# Fitting a minibinder to a nucleoside triphosphate pyrophosphatase

How does a small helical protein hold on to a surface that mixes exposed backbone, small hydrophobic side chains and charges of both signs? Each asks for a different kind of partner. That is the problem at this site on a nucleoside triphosphate pyrophosphatase from the PVC group.

Here is the target: MRKKLILASGSPRRAKILASLGIPFEVVRTDAEEVSWPHDPVRTVEENARAKGAAARKLFPSPDVDILSADTIVWHAGRIYGKPRDLDEARRFLGELSGNTHVVYTAVALNGAVRVEESHVTFRKLTDALLEDYVARVRPTDRAGAYDIDESGDLIVSHWEGSYENIMGLPVEPLREWGLV

And here is our starting binder: MSEEEKRKEYLDLLFELLEMADEDEDDELFSFLSHIFANPPEDEEELNRRLEEVKKKYEAALERRRRRRAQ

Modelled complex:
Amino acid sequence: MRKKLILASGSPRRAKILASLGIPFEVVRTDAEEVSWPHDPVRTVEENARAKGAAARKLFPSPDVDILSADTIVWHAGRIYGKPRDLDEARRFLGELSGNTHVVYTAVALNGAVRVEESHVTFRKLTDALLEDYVARVRPTDRAGAYDIDESGDLIVSHWEGSYENIMGLPVEPLREWGLV
Amino acid sequence: MSEEEKRKEYLDLLFELLEMADEDEDDELFSFLSHIFANPPEDEEELNRRLEEVKKKYEAALERRRRRRAQ
Repeated sequence: MRKKLILASGSPRRAKILASLGIPFEVVRTDAEEVSWPHDPVRTVEENARAKGAAARKLFPSPDVDILSADTIVWHAGRIYGKPRDLDEARRFLGELSGNTHVVYTAVALNGAVRVEESHVTFRKLTDALLEDYVARVRPTDRAGAYDIDESGDLIVSHWEGSYENIMGLPVEPLREWGLV
Repeated sequence: MSEEEKRKEYLDLLFELLEMADEDEDDELFSFLSHIFANPPEDEEELNRRLEEVKKKYEAALERRRRRRAQ
């Protein structure tokens, strides 16, 4: 018998991935504050995913409810790239990632148990015109690193290694290992 | 249209609606979507019914956006 599943995330991309796996879930937005350990990307995503799960657990205290949460960051040149504050910062992030390989870390947490996955993404060299077009088209302020590989990603991504779903924000292999899929 | 193509259209519409609900802070639409995700269609007949329901919500959401932009 499958417990009720809560996705403690407002991310449309995470909801889409979870829905495509055919399992039922409810979506809950939480107020968990994001924190950063600027030089420890793994700890940053782990603690943020855990905090989102804990916030949702306060709303759903029953042990008969499974709570799935996640956090995603982009790591490049010793720096964490989270959600840009505005479109100008989004443009700056993309310019800094241009022509480079960065790491995408996503932590997923199920009832406090946490798994972290990493993917390596290589950007094309981006002209100013392409940056302007991408930012205007995608308006990427709600996603780590100011991009979504599934939304016009072929304009900016040359190639990638690791889980594609991890880059989108919800790696599927931990969900399989936990028996959710 | 194949069942696979219908499921893709369905998910694409749900994704669009979720983005609208988030951007517009539309709690009613968000609650609708949470219910839809909690009750995925199990066969093609249910999928057809759900696709029609979701299309209606999508059109209504676009209409609300169109009115806001016209002001």

The structures and binding effects may look reasonable, but all are computed and none is measured.

At the start, the binder's first helix lies against target Pro12, Arg13 and Lys16, while its second follows the target from Phe25 to Arg29. Each trial edits the best design so far, the incumbent, and is compared with it.

## The patch around target Pro12

We begin with p.Leu18Phe, at a leucine that touches only target Pro12. The edit is predicted to improve binding greatly, and it enters the incumbent. The ring keeps that contact and adds target Gly10, Ala15 and Val27, probably covering surface that leucine cannot reach in this pose.

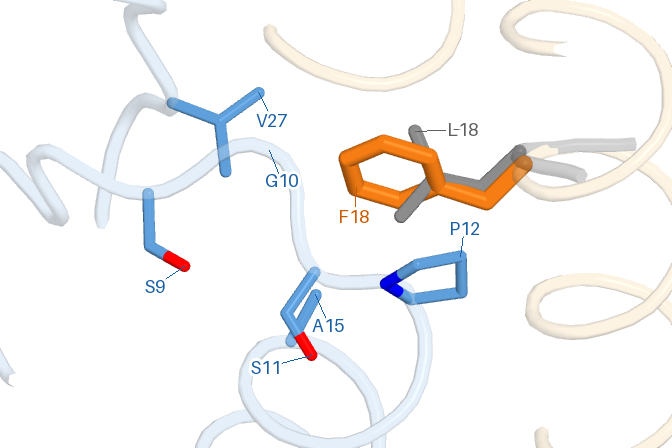
The edit p.Leu18Phe, with the old side chain gray, the new one orange, and target residues including Gly10, Pro12, Ala15 and Val27 blue. The close-ups each come from a single predicted structure, whose polar contacts are dashed; only those that persist from model to model count as bonds in the text.

Trial 2 combines p.Phe18Ala, p.Glu19Asp, p.Asp27Val and p.Phe30Asn. Beside the new ring, binder Glu19 touches target Pro12, Asp27 pairs with target Arg29, and Phe30 lies along target Val27 to Arg29. The set is expected to hurt badly and is dropped. No reliable pose emerges, plausibly because two aromatic surfaces and a salt bridge vanish together.

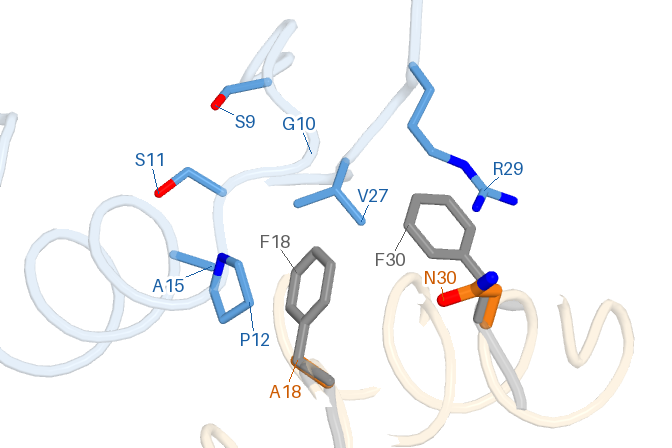
The edits p.Phe18Ala and p.Phe30Asn, laid onto the earlier pose near target Pro12, Val27 and Arg29.

Next comes p.Ala38Arg, where the binder's backbone hydrogen-bonds to that of target Phe25. This is predicted to impair binding severely, so alanine stays. The binder cannot be placed with confidence; perhaps such a close approach leaves no room for arginine.

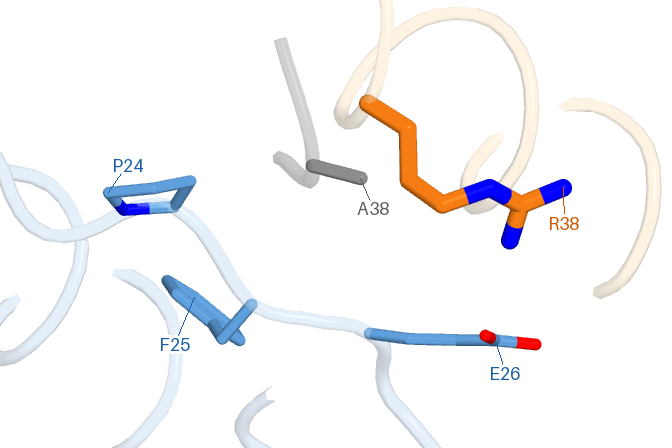
The edit p.Ala38Arg beside target Pro24, Phe25 and Glu26.

Trial 4 pairs p.Leu11Phe, at a leucine resting on target Ala19 and Ser20, with p.Phe18Trp on the Pro12 patch. We expect it to hurt greatly, and the incumbent stands. Tryptophan hydrogen-bonds to the backbone of target Gly10, but Phe11 only grazes target Ala19, and binder Phe15 loses target Pro12 and Arg13. The added bulk may displace the helix.

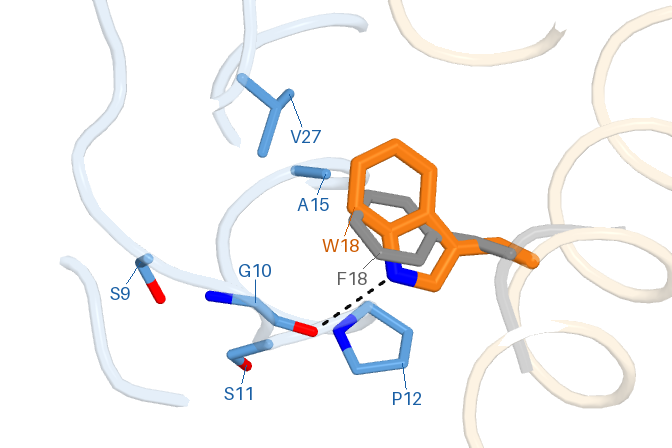
The edit p.Phe18Trp among target Gly10, Pro12, Ala15 and Val27.

Trial 5 makes p.Phe18Leu on the same patch, p.Ala38Pro at the bond to target Phe25, and p.His35Asn and p.Leu51Phe, where there is no lasting contact. Predicted to impair binding sharply, it is discarded. There is no trustworthy pose, though losing the ring and distorting a helix with proline are both reasonable suspects.

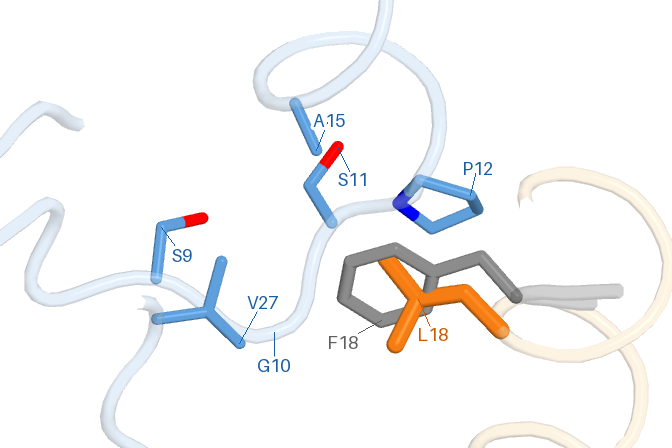
The edit p.Phe18Leu near target Pro12, Ala15 and Val27.

## The charged rim and the first helix

Trial 6 brings p.Glu9Leu, away from the contacts, and p.Glu19Arg, at a glutamate touching target Pro12 near the similarly negative target Glu151. The pair is predicted to improve binding, and both edits are kept. Arg19 still touches the proline, forms a salt bridge with target Glu151 and hydrogen-bonds to the backbone of target Val138. Turning repulsion into attraction probably outweighs the nearness of target Arg143, although neither edit is tested alone.

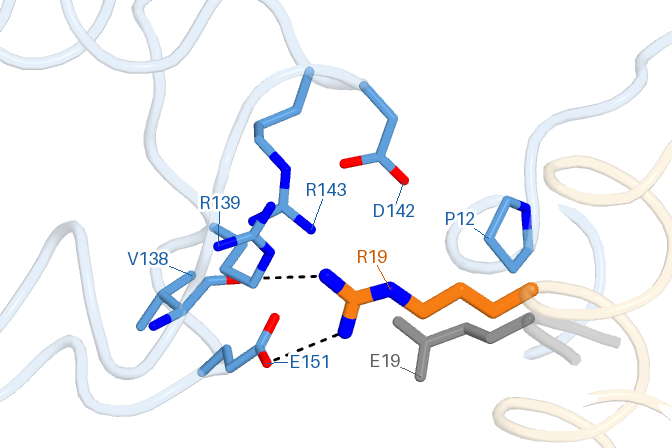
The edit p.Glu19Arg with target Pro12, Val138, Arg143 and Glu151.

What about p.Glu59Ala, at a third-helix residue with no regular partner on the target? Predicted binding is essentially unchanged, and we keep the incumbent. Alanine finds no partner either, which likely explains the indifference.

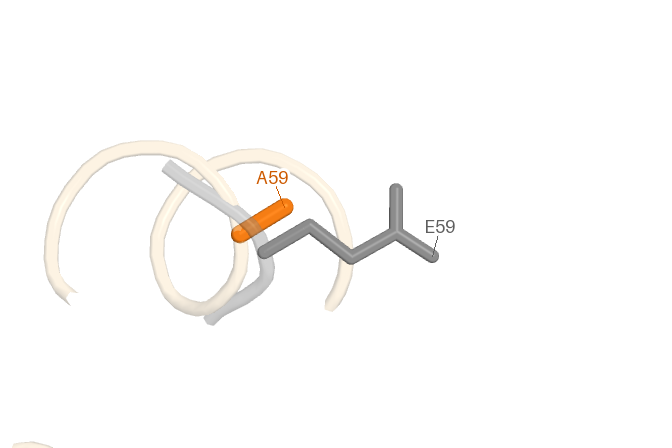
The edit p.Glu59Ala, with no target residue near enough to draw.

Trial 8 combines p.Phe18Leu and p.Arg19Gln, replacing the ring on the Pro12 patch and the partner of target Glu151. This is expected to hurt a great deal and is set aside. Both new residues touch only target Pro12, and binder Asp12 loses its salt bridge to target Lys16. Packing and charge pairing seem to suffer together.

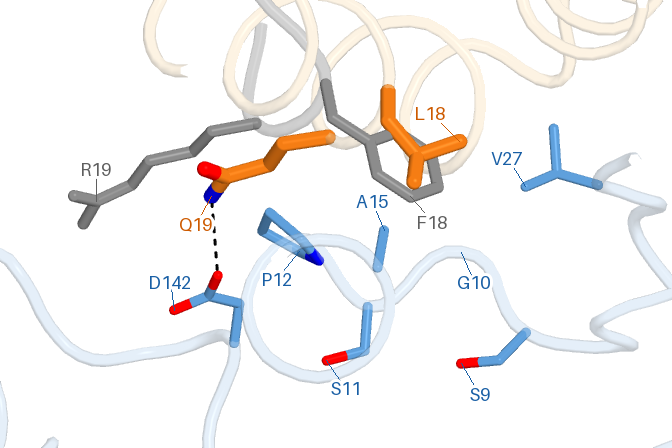
The edits p.Phe18Leu and p.Arg19Gln near target Pro12, Val27 and Asp142.

Trial 9 repeats p.Phe18Leu and p.Arg19Gln, adding p.Leu11Tyr and p.Lys56Ala. Binder Leu11 rests on target Lys16, Ala19 and Ser20, while binder Lys56 has no stable contact. Binding is predicted to stay about level with the incumbent, which remains. Tyr11 touches target Ala19, binder Leu18 and Asp22 meet target Gly10, and binder Phe15 shifts onto target Ala15. The added edits together offset the previous loss, most plausibly because tyrosine reseats the helix.

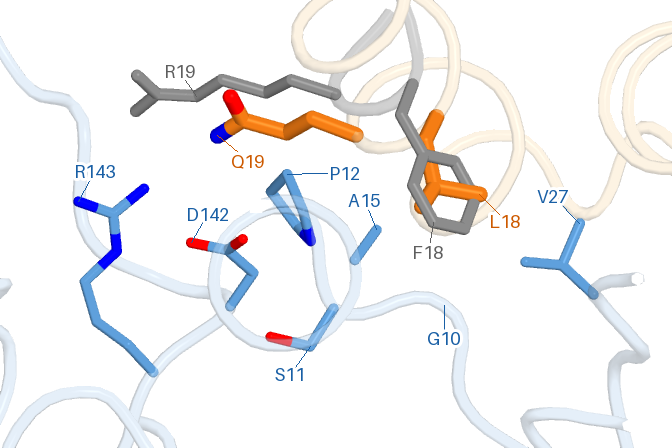
The edits p.Phe18Leu and p.Arg19Gln near target Gly10, Pro12 and Arg143.

Trial 10 makes p.Phe15Gln, p.Glu25Lys, p.Asp27Gln and p.Phe30Trp. Binder Phe15 covers target Pro12, Arg13 and Lys16; the other three meet target Arg29, Glu25 only faintly. These edits are predicted to impair binding heavily, and none survives. Without a dependable pose, we can only suspect the lost ring, the extra bulk, or the removal of negative charge beside an arginine.

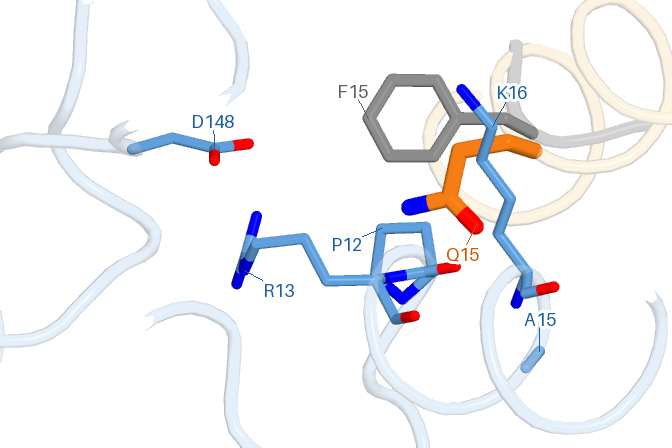
The edit p.Phe15Gln, laid onto the earlier pose by target Pro12, Arg13 and Lys16.

Trial 11 applies p.Leu11Tyr and p.Phe18Leu, at the contacts around target Ala19 and Pro12, with p.His35Tyr and p.Arg65His outside the interface. The combination is expected to help and becomes the incumbent. Again Leu18 and Asp22 meet target Gly10, and Phe15 gains target Ala15. Binder Arg19 loses its salt bridge but touches target Asp142. The recurring shift suggests that Tyr11 and Leu18 suit each other, though no single edit can claim the gain.

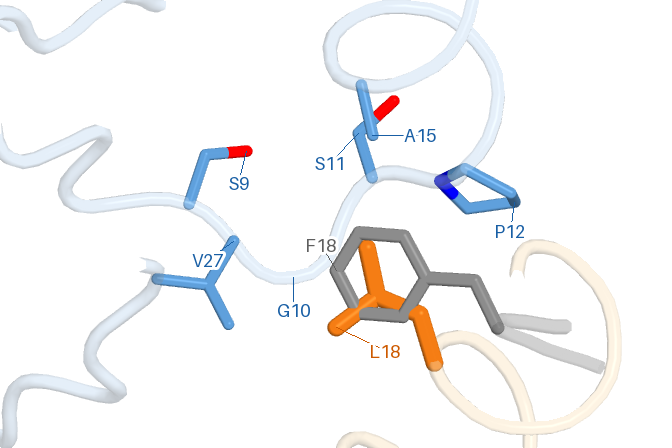
The edit p.Phe18Leu beside target Gly10, Pro12 and Val27.

## Target Gly10 and the surrounding surface

Now consider p.Asp22Tyr, at the aspartate lying against target Gly10. It is predicted to impair binding greatly, so aspartate stays. Tyrosine still touches the glycine, but binder Leu18 moves from there to target Pro12, Phe15 loses target Ala15, and Arg19 loses target Asp142. The large ring appears to undo the helix's new seating.

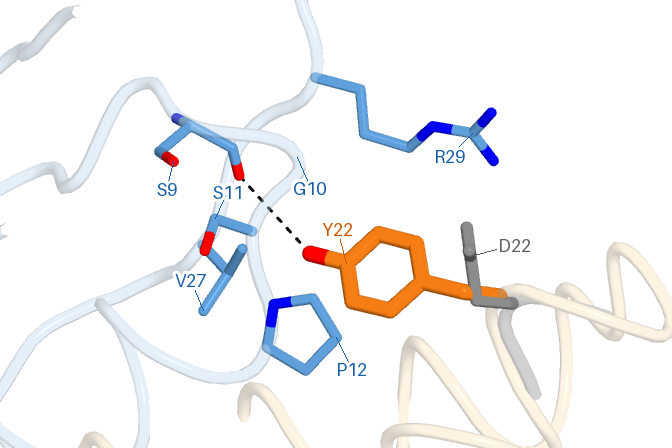
The edit p.Asp22Tyr near target Gly10, Pro12 and Arg29, with the old binder laid onto the new pose.

Trial 13 joins p.Tyr11Glu, at the contact with target Ala19, to p.Arg19Ile, at the contact with target Pro12 and Asp142. We expect the pair to hurt severely and leave it behind. No convincing complex forms. A carboxylate may suit the alanine surface poorly, and isoleucine lacks arginine's reach and charge.

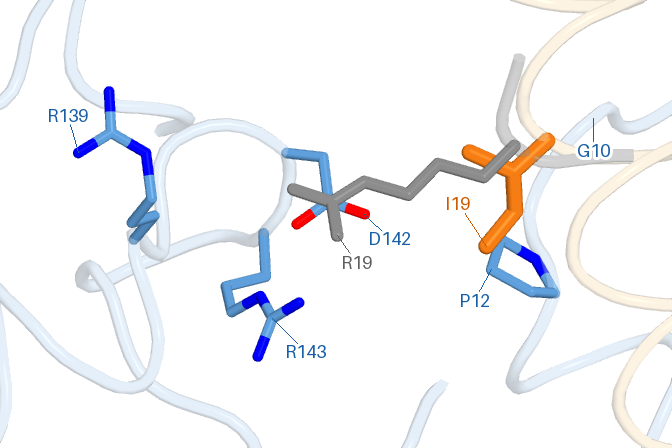
The edit p.Arg19Ile, laid onto the earlier pose near target Pro12, Asp142 and Arg143.

Trial 14 makes p.Arg19Lys, p.Glu25Asp, p.Phe30Trp and p.Ala38Val. On the target, the old residues respectively meet Pro12 and Asp142; Arg29; Gly10 and Val27 to Arg29; and the Phe25 backbone. The set is predicted to impair binding drastically, and the incumbent holds. The pose is too uncertain to read, but these chemically conservative edits all alter length or bulk, which may matter in a close fit.

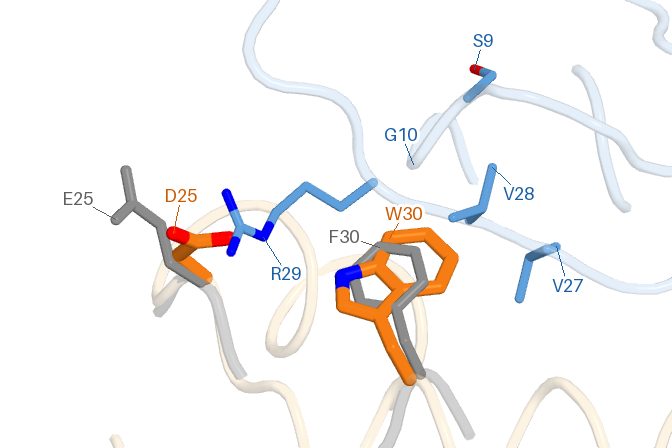
The edits p.Phe30Trp and p.Glu25Asp, laid onto the earlier pose by target Gly10, Val27 and Arg29.

Trial 15 introduces p.Ile36His and p.Arg50Lys, at residues without persistent target contacts. The edits are expected to help, and both are kept. Neither new residue engages the target; elsewhere, binder Phe15 gains target Ala19 and Arg19 loses target Asp142. These contacts do not explain the gain.

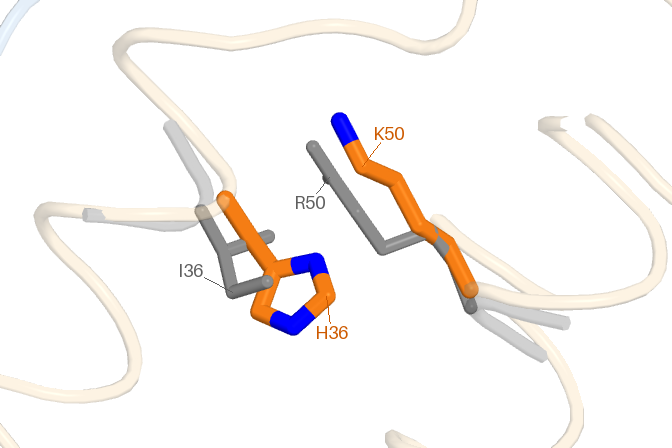
The edits p.Ile36His and p.Arg50Lys, with no target residue near enough to draw.

## The whole interface

That incumbent is the best design overall: MSEEEKRKLYYDLLFELLRMADEDEDDELFSFLSYHFANPPEDEEELNRKLEEVKKKYEAALERHRRRRAQ

It carries p.Glu9Leu, p.Leu11Tyr, p.Glu19Arg, p.His35Tyr, p.Ile36His, p.Arg50Lys and p.Arg65His, with position 18 back at leucine. Its interface is modelled confidently, and its predicted binding is far better than at the start.

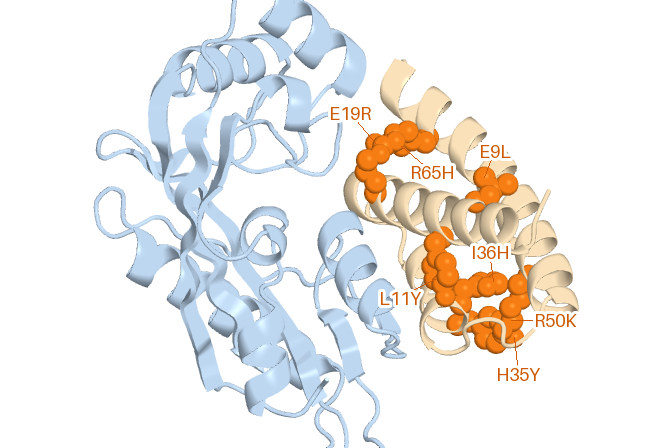
The final complex, with the target pale blue, the binder pale orange, and side chains that differ from the start as orange spheres.

So what does this target want? Along its strand, the predictions favor designs that retain binder Phe30 and Phe37 over target Val27, Ser34 and a small Ala38 hydrogen-bonding to the target backbone, and an acidic Asp27 facing target Arg29. Of these, only position 38 is tested alone, and positions 34 and 37 are never edited.

On the binder's first helix, they favor an aromatic Phe15, a compact Asp22 against target Gly10, and a long, positive Arg19 over target Pro12. Positions 11 and 18 are best chosen together: Phe18 does well with Leu11, while Leu18 does well in designs carrying Tyr11.

The predictions argue against arginine at 38, tyrosine at 22, enlarging 11 and 18 at once, and stripping away rings and charge partners together. Above all, check the neighbors of any edit, because a side chain can keep its own contact while costing theirs.